# An antibody Fv against a bacterial head-tail adaptor protein

The target is a head-tail adaptor protein from bacteria, and the sequence used may represent a single domain. The site considered here comprises several strands, a short helical segment and neighbouring loops.

Target sequence: MDELILLVQEAYSKDDIGQMIPQRTERAVWATLKSVTRAEWSNAGEMGMKPQLVAITPYVNYEGETTVIIGTDTPIEFSVYRTFHSTVDDTMELYLERKVGNDG

The binder is an antibody Fv with a heavy chain (HC) and a light chain (LC).

Starting sequences: VH: QVQLVQSGAEVKKPGSSVKVSCKASGGSFKNVAISWVRQAPGQGLEYLGWIMPLSGLTKYNEKFKGRVTITADKSTSTAYMELSSLRSEDTAVYYCARMDMVFSRNYPWDVYWGQGTMVTVSS VL: DVVMTQSPLSLPVTLGQPASISCRSSQSLDLGKYYKMLYWFQQRPGQSPRRLIYKASNRYSGVPDRFSGSGSGTDFTLKISRVEAEDVGVYYCMQSIDTIPTFGQGTKLEIK

Residues are numbered sequentially along each chain, not by an antibody scheme. All structures and effects on binding described here are inferred by computation, and none has been measured. Each mutant is made from the running best and compared with it, and its swaps are carried forward only where stated.

## CDR-L1 and the heavy-chain loops

LC Tyr35→Val is predicted to be damaging. The swap replaces a large aromatic side chain in CDR-L1 with a small branched one. Neither the starting design nor the mutant can be placed reliably on the target, so contacts cannot explain the result.

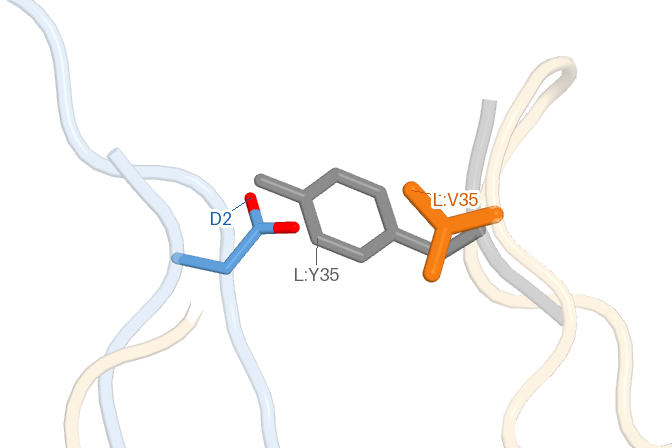
LC Tyr35→Val near target Asp2, with the old binder laid onto the new pose, the old side chain in gray, the new one in orange and the target in blue. Throughout, dashed lines are the polar contacts of just the one model drawn; the discussion ignores those that don't recur across predictions.

The double mutant HC Ser55→Arg/Phe103→Met is predicted to destabilize the complex. It adds a long cation to CDR-H2 and removes a ring from CDR-H3. The binding mode remains uncertain, and the two effects cannot be separated.

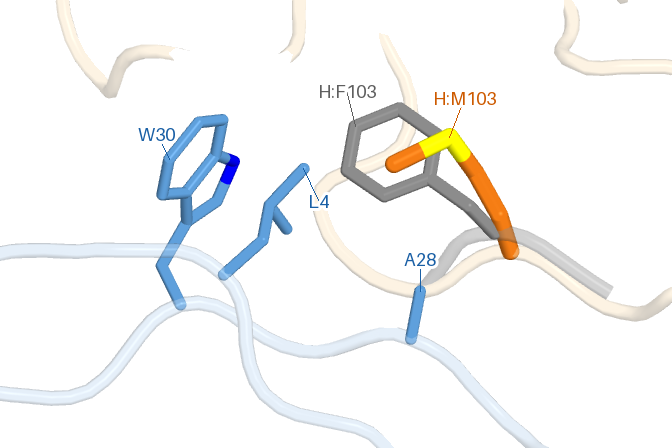
HC Phe103→Met beside target Leu4, Ala28 and Trp30.

LC Tyr34→Ser is also predicted to be damaging. A CDR-L1 aromatic gives way to a small polar residue, again without a dependable structure to interpret.

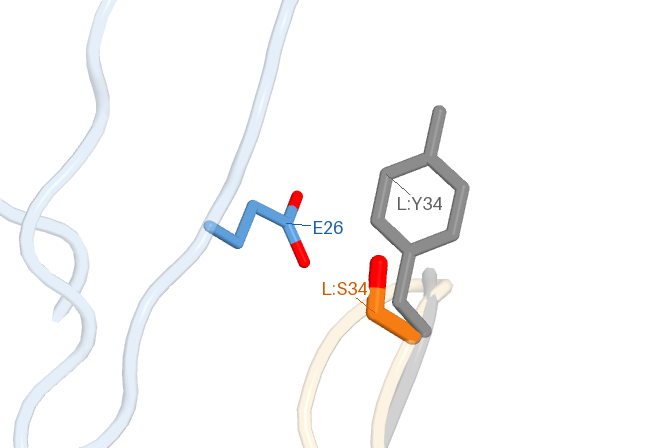
LC Tyr34→Ser near target Glu26, with the old binder laid onto the new pose.

## The target strands around Ala28 and Pro58

HC Ser104→Arg is predicted to stabilize the complex, and this mutant becomes the running best. The Fv, previously without a settled position, now adopts a defined one, in which this CDR-H3 arginine forms a salt bridge with target Glu63 and lies against target Arg27. The salt bridge and packing probably outweigh the cost of bringing two positive charges together.

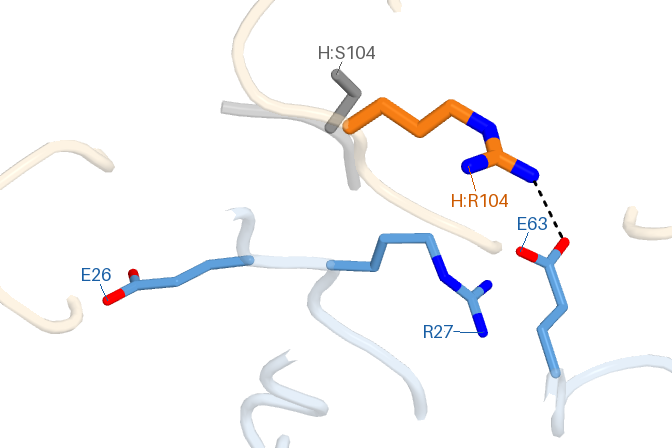
HC Ser104→Arg among target Glu26, Arg27 and Glu63.

In CDR-H2, HC Ser55→Tyr is predicted to be damaging. The serine rests against target Pro58, whereas the mutant has no reliable placement. There may be too little room here for a bulky ring.

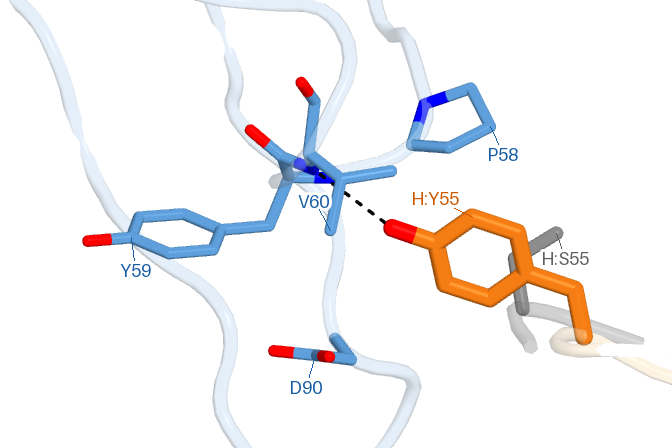
HC Ser55→Tyr with target Pro58, Tyr59, Val60 and Asp90.

HC Phe103→Ile is predicted to destabilize the complex severely. The phenylalanine contacts target Leu4 and Ala28, and its backbone hydrogen-bonds to that of Ala28. With isoleucine the defined binding mode disappears, suggesting that hydrophobicity alone is insufficient.

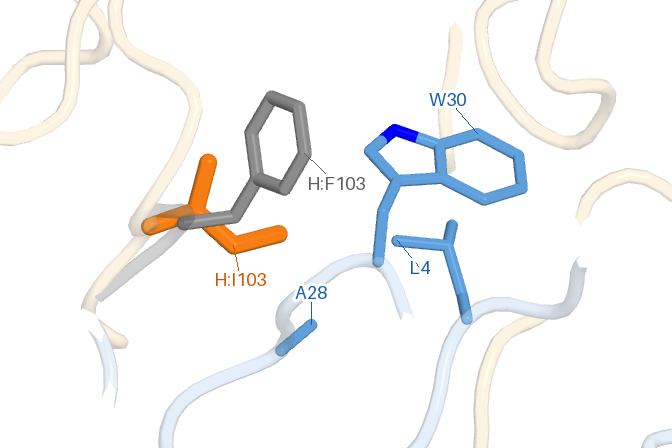
HC Phe103→Ile laid onto the earlier design's pose, with target Leu4, Ala28 and Trp30.

The combination HC Val102→Glu/LC Tyr34→Arg is predicted to be highly damaging. HC Val102 sits against target Arg27 and Val29, while LC Tyr34 only grazes target Glu26. The mutant cannot be positioned with confidence. Placing a carboxylate against the target's valine may be costly, but either swap could be responsible.

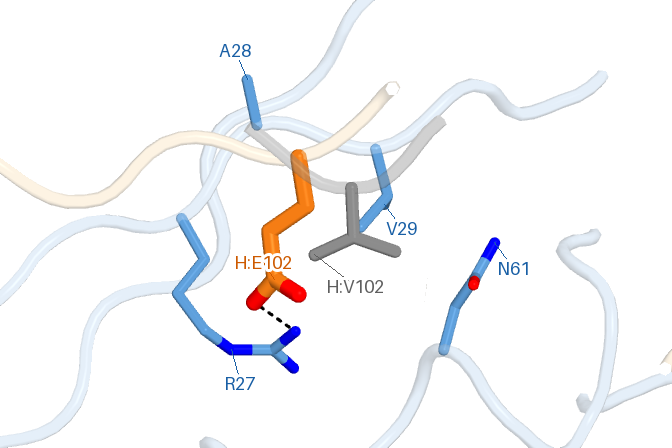
HC Val102→Glu near target Arg27, Ala28, Val29 and Asn61.

For HC Phe103→Leu, the prediction is a strongly destabilized complex. The arrangement that held the ring against target Leu4 and Ala28 is no longer reliably found. Leucine lacks the β-branch of isoleucine yet also fares badly, which points to a need for the broad, flat ring.

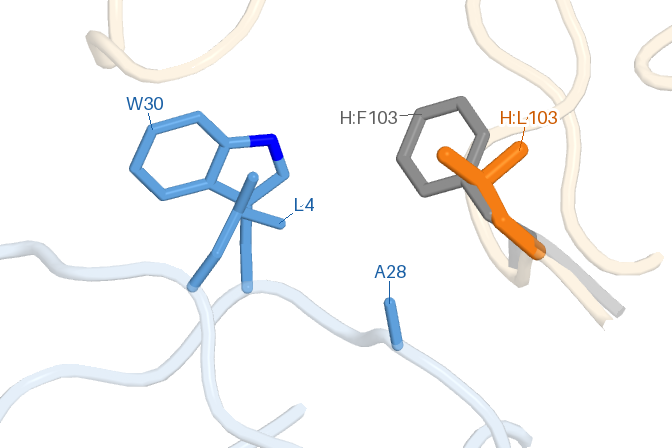
HC Phe103→Leu beside target Leu4, Ala28 and Trp30.

LC Tyr35→Phe is predicted to be advantageous and is carried forward. The tyrosine contacts target Leu6 and hydrogen-bonds to the backbone of target Glu26. Phenylalanine gives up that bond but lies against Leu6, Glu26 and Ala28 together. Without its hydroxyl, the ring seems to settle more fully onto this largely nonpolar patch.

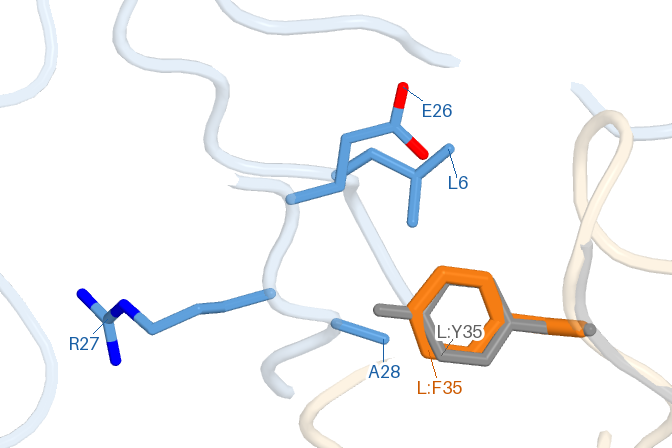
LC Tyr35→Phe with target Leu6, Glu26, Arg27 and Ala28.

HC Phe103→Val/LC Thr99→Ser is predicted to be severely damaging. Both side chains shrink, the first where it meets target Leu4 and Ala28, the second where it meets target Trp30, and the placement becomes uncertain. The earlier single swaps make loss of the ring a likely cause, although the serine may contribute.

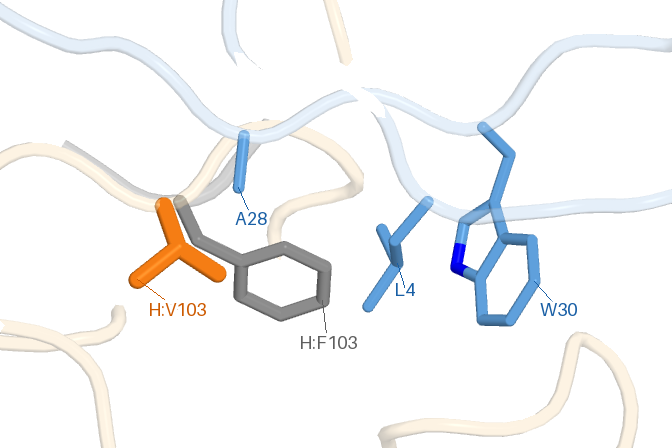
HC Phe103→Val near target Leu4, Ala28 and Trp30.

## CDR-L3 and its neighbouring loops

LC Ile97→Phe is predicted to destabilize the complex. This CDR-L3 isoleucine lightly brushes target Leu4, Trp30 and Thr72, whereas phenylalanine makes firmer contact with Thr72 alone. The smaller side chain may fit better between the three.

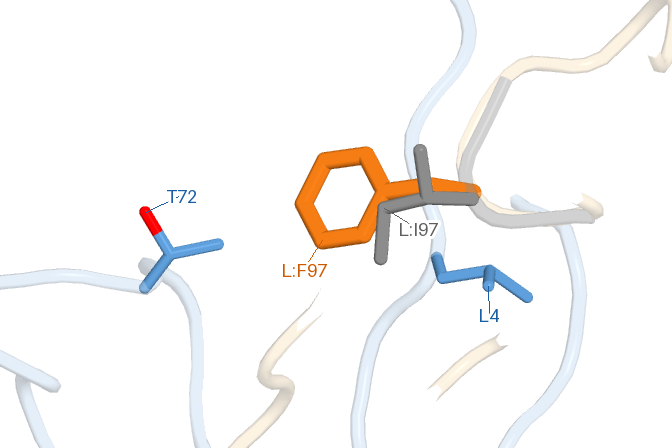
LC Ile97→Phe with target Leu4 and Thr72.

HC Asp100→Ser is predicted to be tolerated, with essentially no change, and is not retained. Neither residue at this CDR-H3 position engages the target consistently, which may explain the indifference, although LC Phe35 loses its contact with target Ala28.

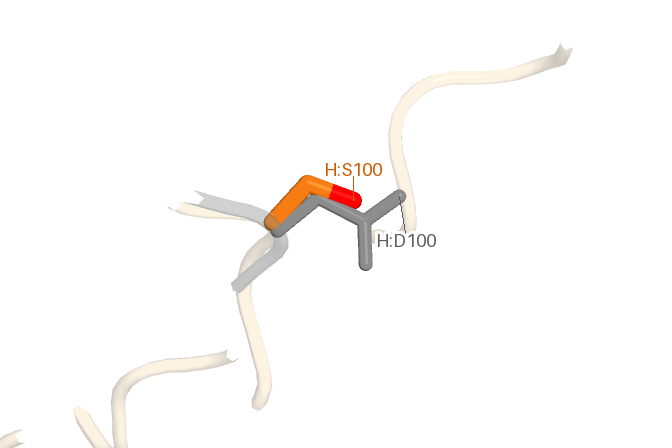
HC Asp100→Ser, with no target residue close enough to be drawn.

Together, LC Asp30→Leu/Thr99→Ile are predicted to stabilize the complex, and both join the running best. LC residue 30 only skims target Thr72 before and after. LC Ile99 keeps the threonine's contact with target Trp30 and also reaches target Asp2, while LC Tyr34 loses contact with target Glu26. The larger nonpolar surface of isoleucine is a plausible benefit, but neither swap is tested alone.

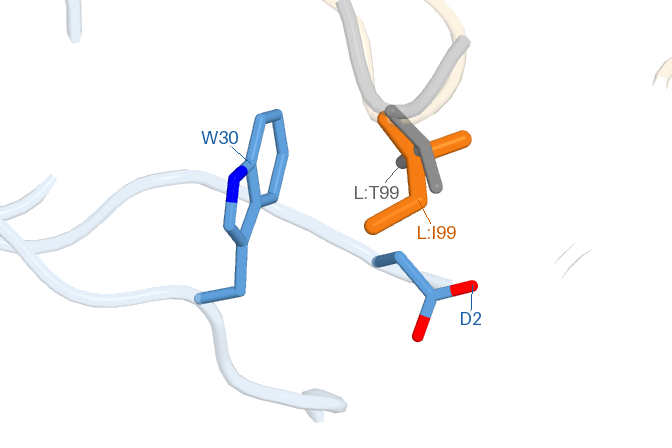
LC Thr99→Ile beside target Asp2 and Trp30.

## The surface around target Arg27

HC Arg104→Asp/LC Phe35→Glu is predicted to destabilize the complex greatly. One acid replaces the salt-bridge partner of target Glu63, and another replaces the ring covering target Leu6, Glu26 and Ala28. No trustworthy binding mode remains. Charge repulsion and lost packing probably both matter, in unknown proportions.

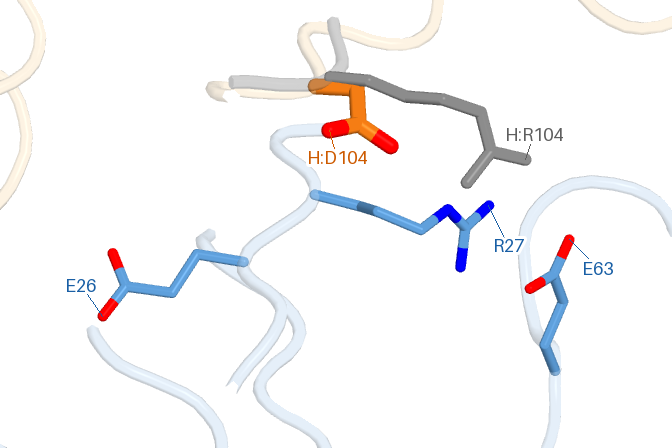
HC Arg104→Asp among target Glu26, Arg27 and Glu63.

LC Phe35→Pro is predicted to be damaging. Proline maintains none of the ring's contacts with target Leu6, Glu26 and Ala28. Elsewhere, HC Arg105 gains a salt bridge with target Glu26, LC Gly32 a backbone hydrogen bond with target Thr72, and LC Tyr34 a contact with target Leu6. These apparently fail to compensate for the ring.

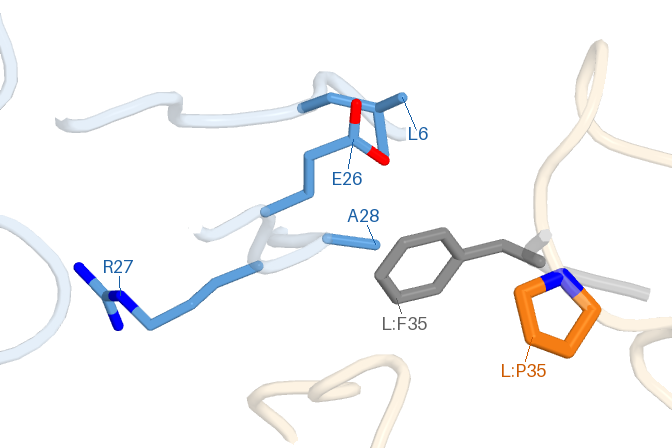
LC Phe35→Pro with target Leu6, Glu26, Arg27 and Ala28.

With HC Val102→Tyr, the complex is predicted to be destabilized. Tyrosine stays against target Arg27 and hydrogen-bonds to it and to target Glu63, but the valine's contact with target Val29 is gone. HC Arg104 also loses its salt bridge to Glu63, along with its close approach to the charge of Arg27. The new hydrogen bonds thus seem to displace more valuable interactions, even though LC Phe35 now touches Arg27.

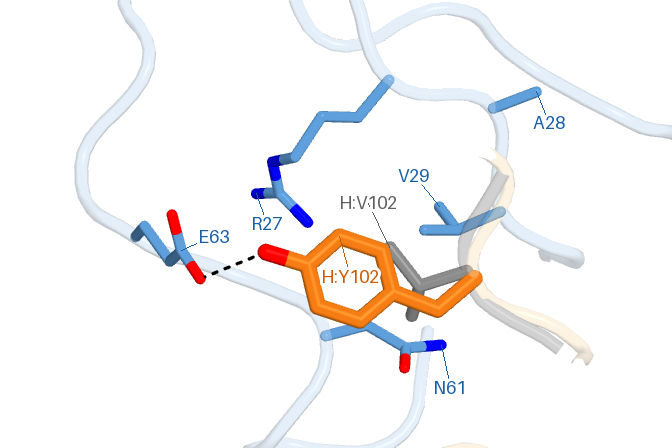
HC Val102→Tyr near target Arg27, Val29, Asn61 and Glu63.

## The target helix at Val60 and Asn61

HC Asn31→Gly/Met52→Glu is predicted to be advantageous, giving a new running best. In CDR-H1, the asparagine hydrogen-bonds to target Asn61 and the backbone of target Val60, whereas glycine scarcely reaches Asn61. In CDR-H2, a methionine in marginal contact with target Pro58 and Asn61 becomes a glutamate that hydrogen-bonds to Asn61.

In addition, HC Lys30 gains a salt bridge with target Glu63, HC Val102 a contact with target Asn61, and HC Arg105 a backbone hydrogen bond with target Glu26. The heavy-chain loops may sit more snugly as a group, though the credit cannot be assigned to either swap.

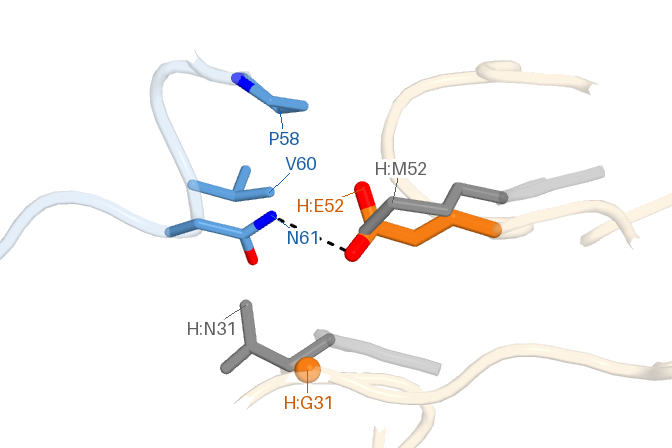
HC Asn31→Gly/Met52→Glu beside target Pro58, Val60 and Asn61.

HC Glu52→Leu/Ser55→Arg is predicted to be highly damaging. Leucine cannot make the hydrogen bond to target Asn61 and only grazes target Pro58, while arginine rests on Pro58 as serine does. The HC Lys30 salt bridge and the HC Val102 contact with Asn61 both disappear. Loss of this network is a plausible cause, but the arginine's bulk or charge may also count.

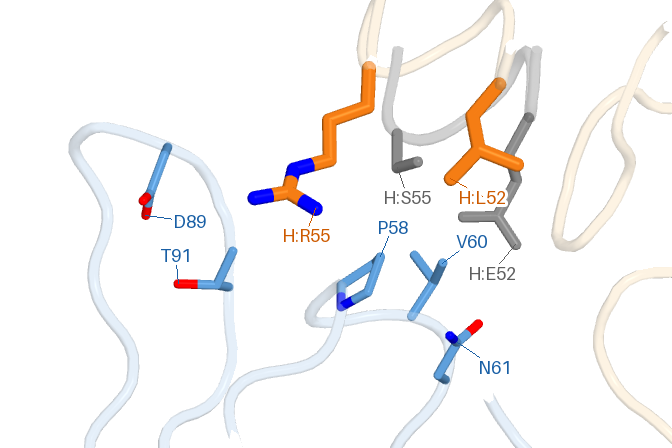
HC Glu52→Leu/Ser55→Arg with target Pro58, Val60, Asn61, Asp89 and Thr91.

## The interface as a whole

The best design overall carries HC Asn31→Gly/Met52→Glu/Ser104→Arg and LC Asp30→Leu/Tyr35→Phe/Thr99→Ile. Relative to the start, these swaps are predicted to stabilize the complex greatly, although confidence in the modelled interface is only moderate.

Final sequences: VH: QVQLVQSGAEVKKPGSSVKVSCKASGGSFKGVAISWVRQAPGQGLEYLGWIEPLSGLTKYNEKFKGRVTITADKSTSTAYMELSSLRSEDTAVYYCARMDMVFRRNYPWDVYWGQGTMVTVSS VL: DVVMTQSPLSLPVTLGQPASISCRSSQSLLLGKYFKMLYWFQQRPGQSPRRLIYKASNRYSGVPDRFSGSGSGTDFTLKISRVEAEDVGVYYCMQSIDIIPTFGQGTKLEIK

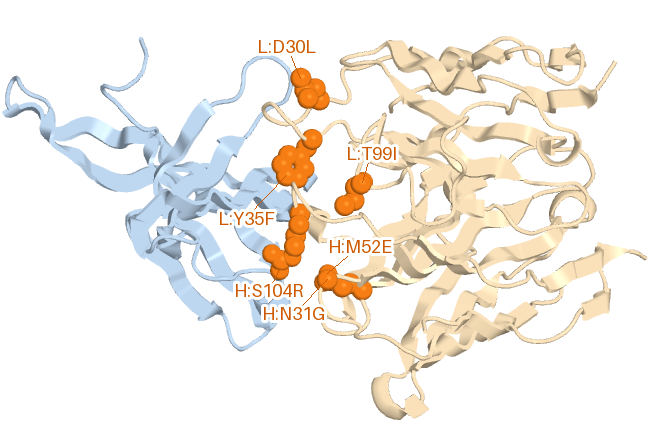
The whole final complex, with the target in pale blue, the binder in pale orange and side chains that differ from the start as orange spheres.

The predictions favor a binder that covers target Leu4, Leu6 and Ala28 with aromatic rings, specifically phenylalanine at HC 103 and LC 35. Compact aliphatic residues accompany them: HC Val102 on target Val29, LC Ile97 by target Thr72 and LC Ile99 on target Trp30. CDR-H3 also pairs its backbone with target Glu26 and Ala28.

On the polar side, the predictions favor HC Arg104 facing target Glu63, supported by HC Lys30, and a hydrogen-bonding glutamate at HC 52 facing target Asn61. The evidence for HC Glu52 and LC Ile99 comes only from paired swaps.

They disfavor aliphatic replacements for either phenylalanine and bulky residues at HC 55, HC 102 or LC 97. Less certainly, they disfavor acids at HC 102, HC 104 or LC 35. An extra hydrogen bond appears to be a poor trade here when it costs nonpolar packing or the salt bridge to target Glu63.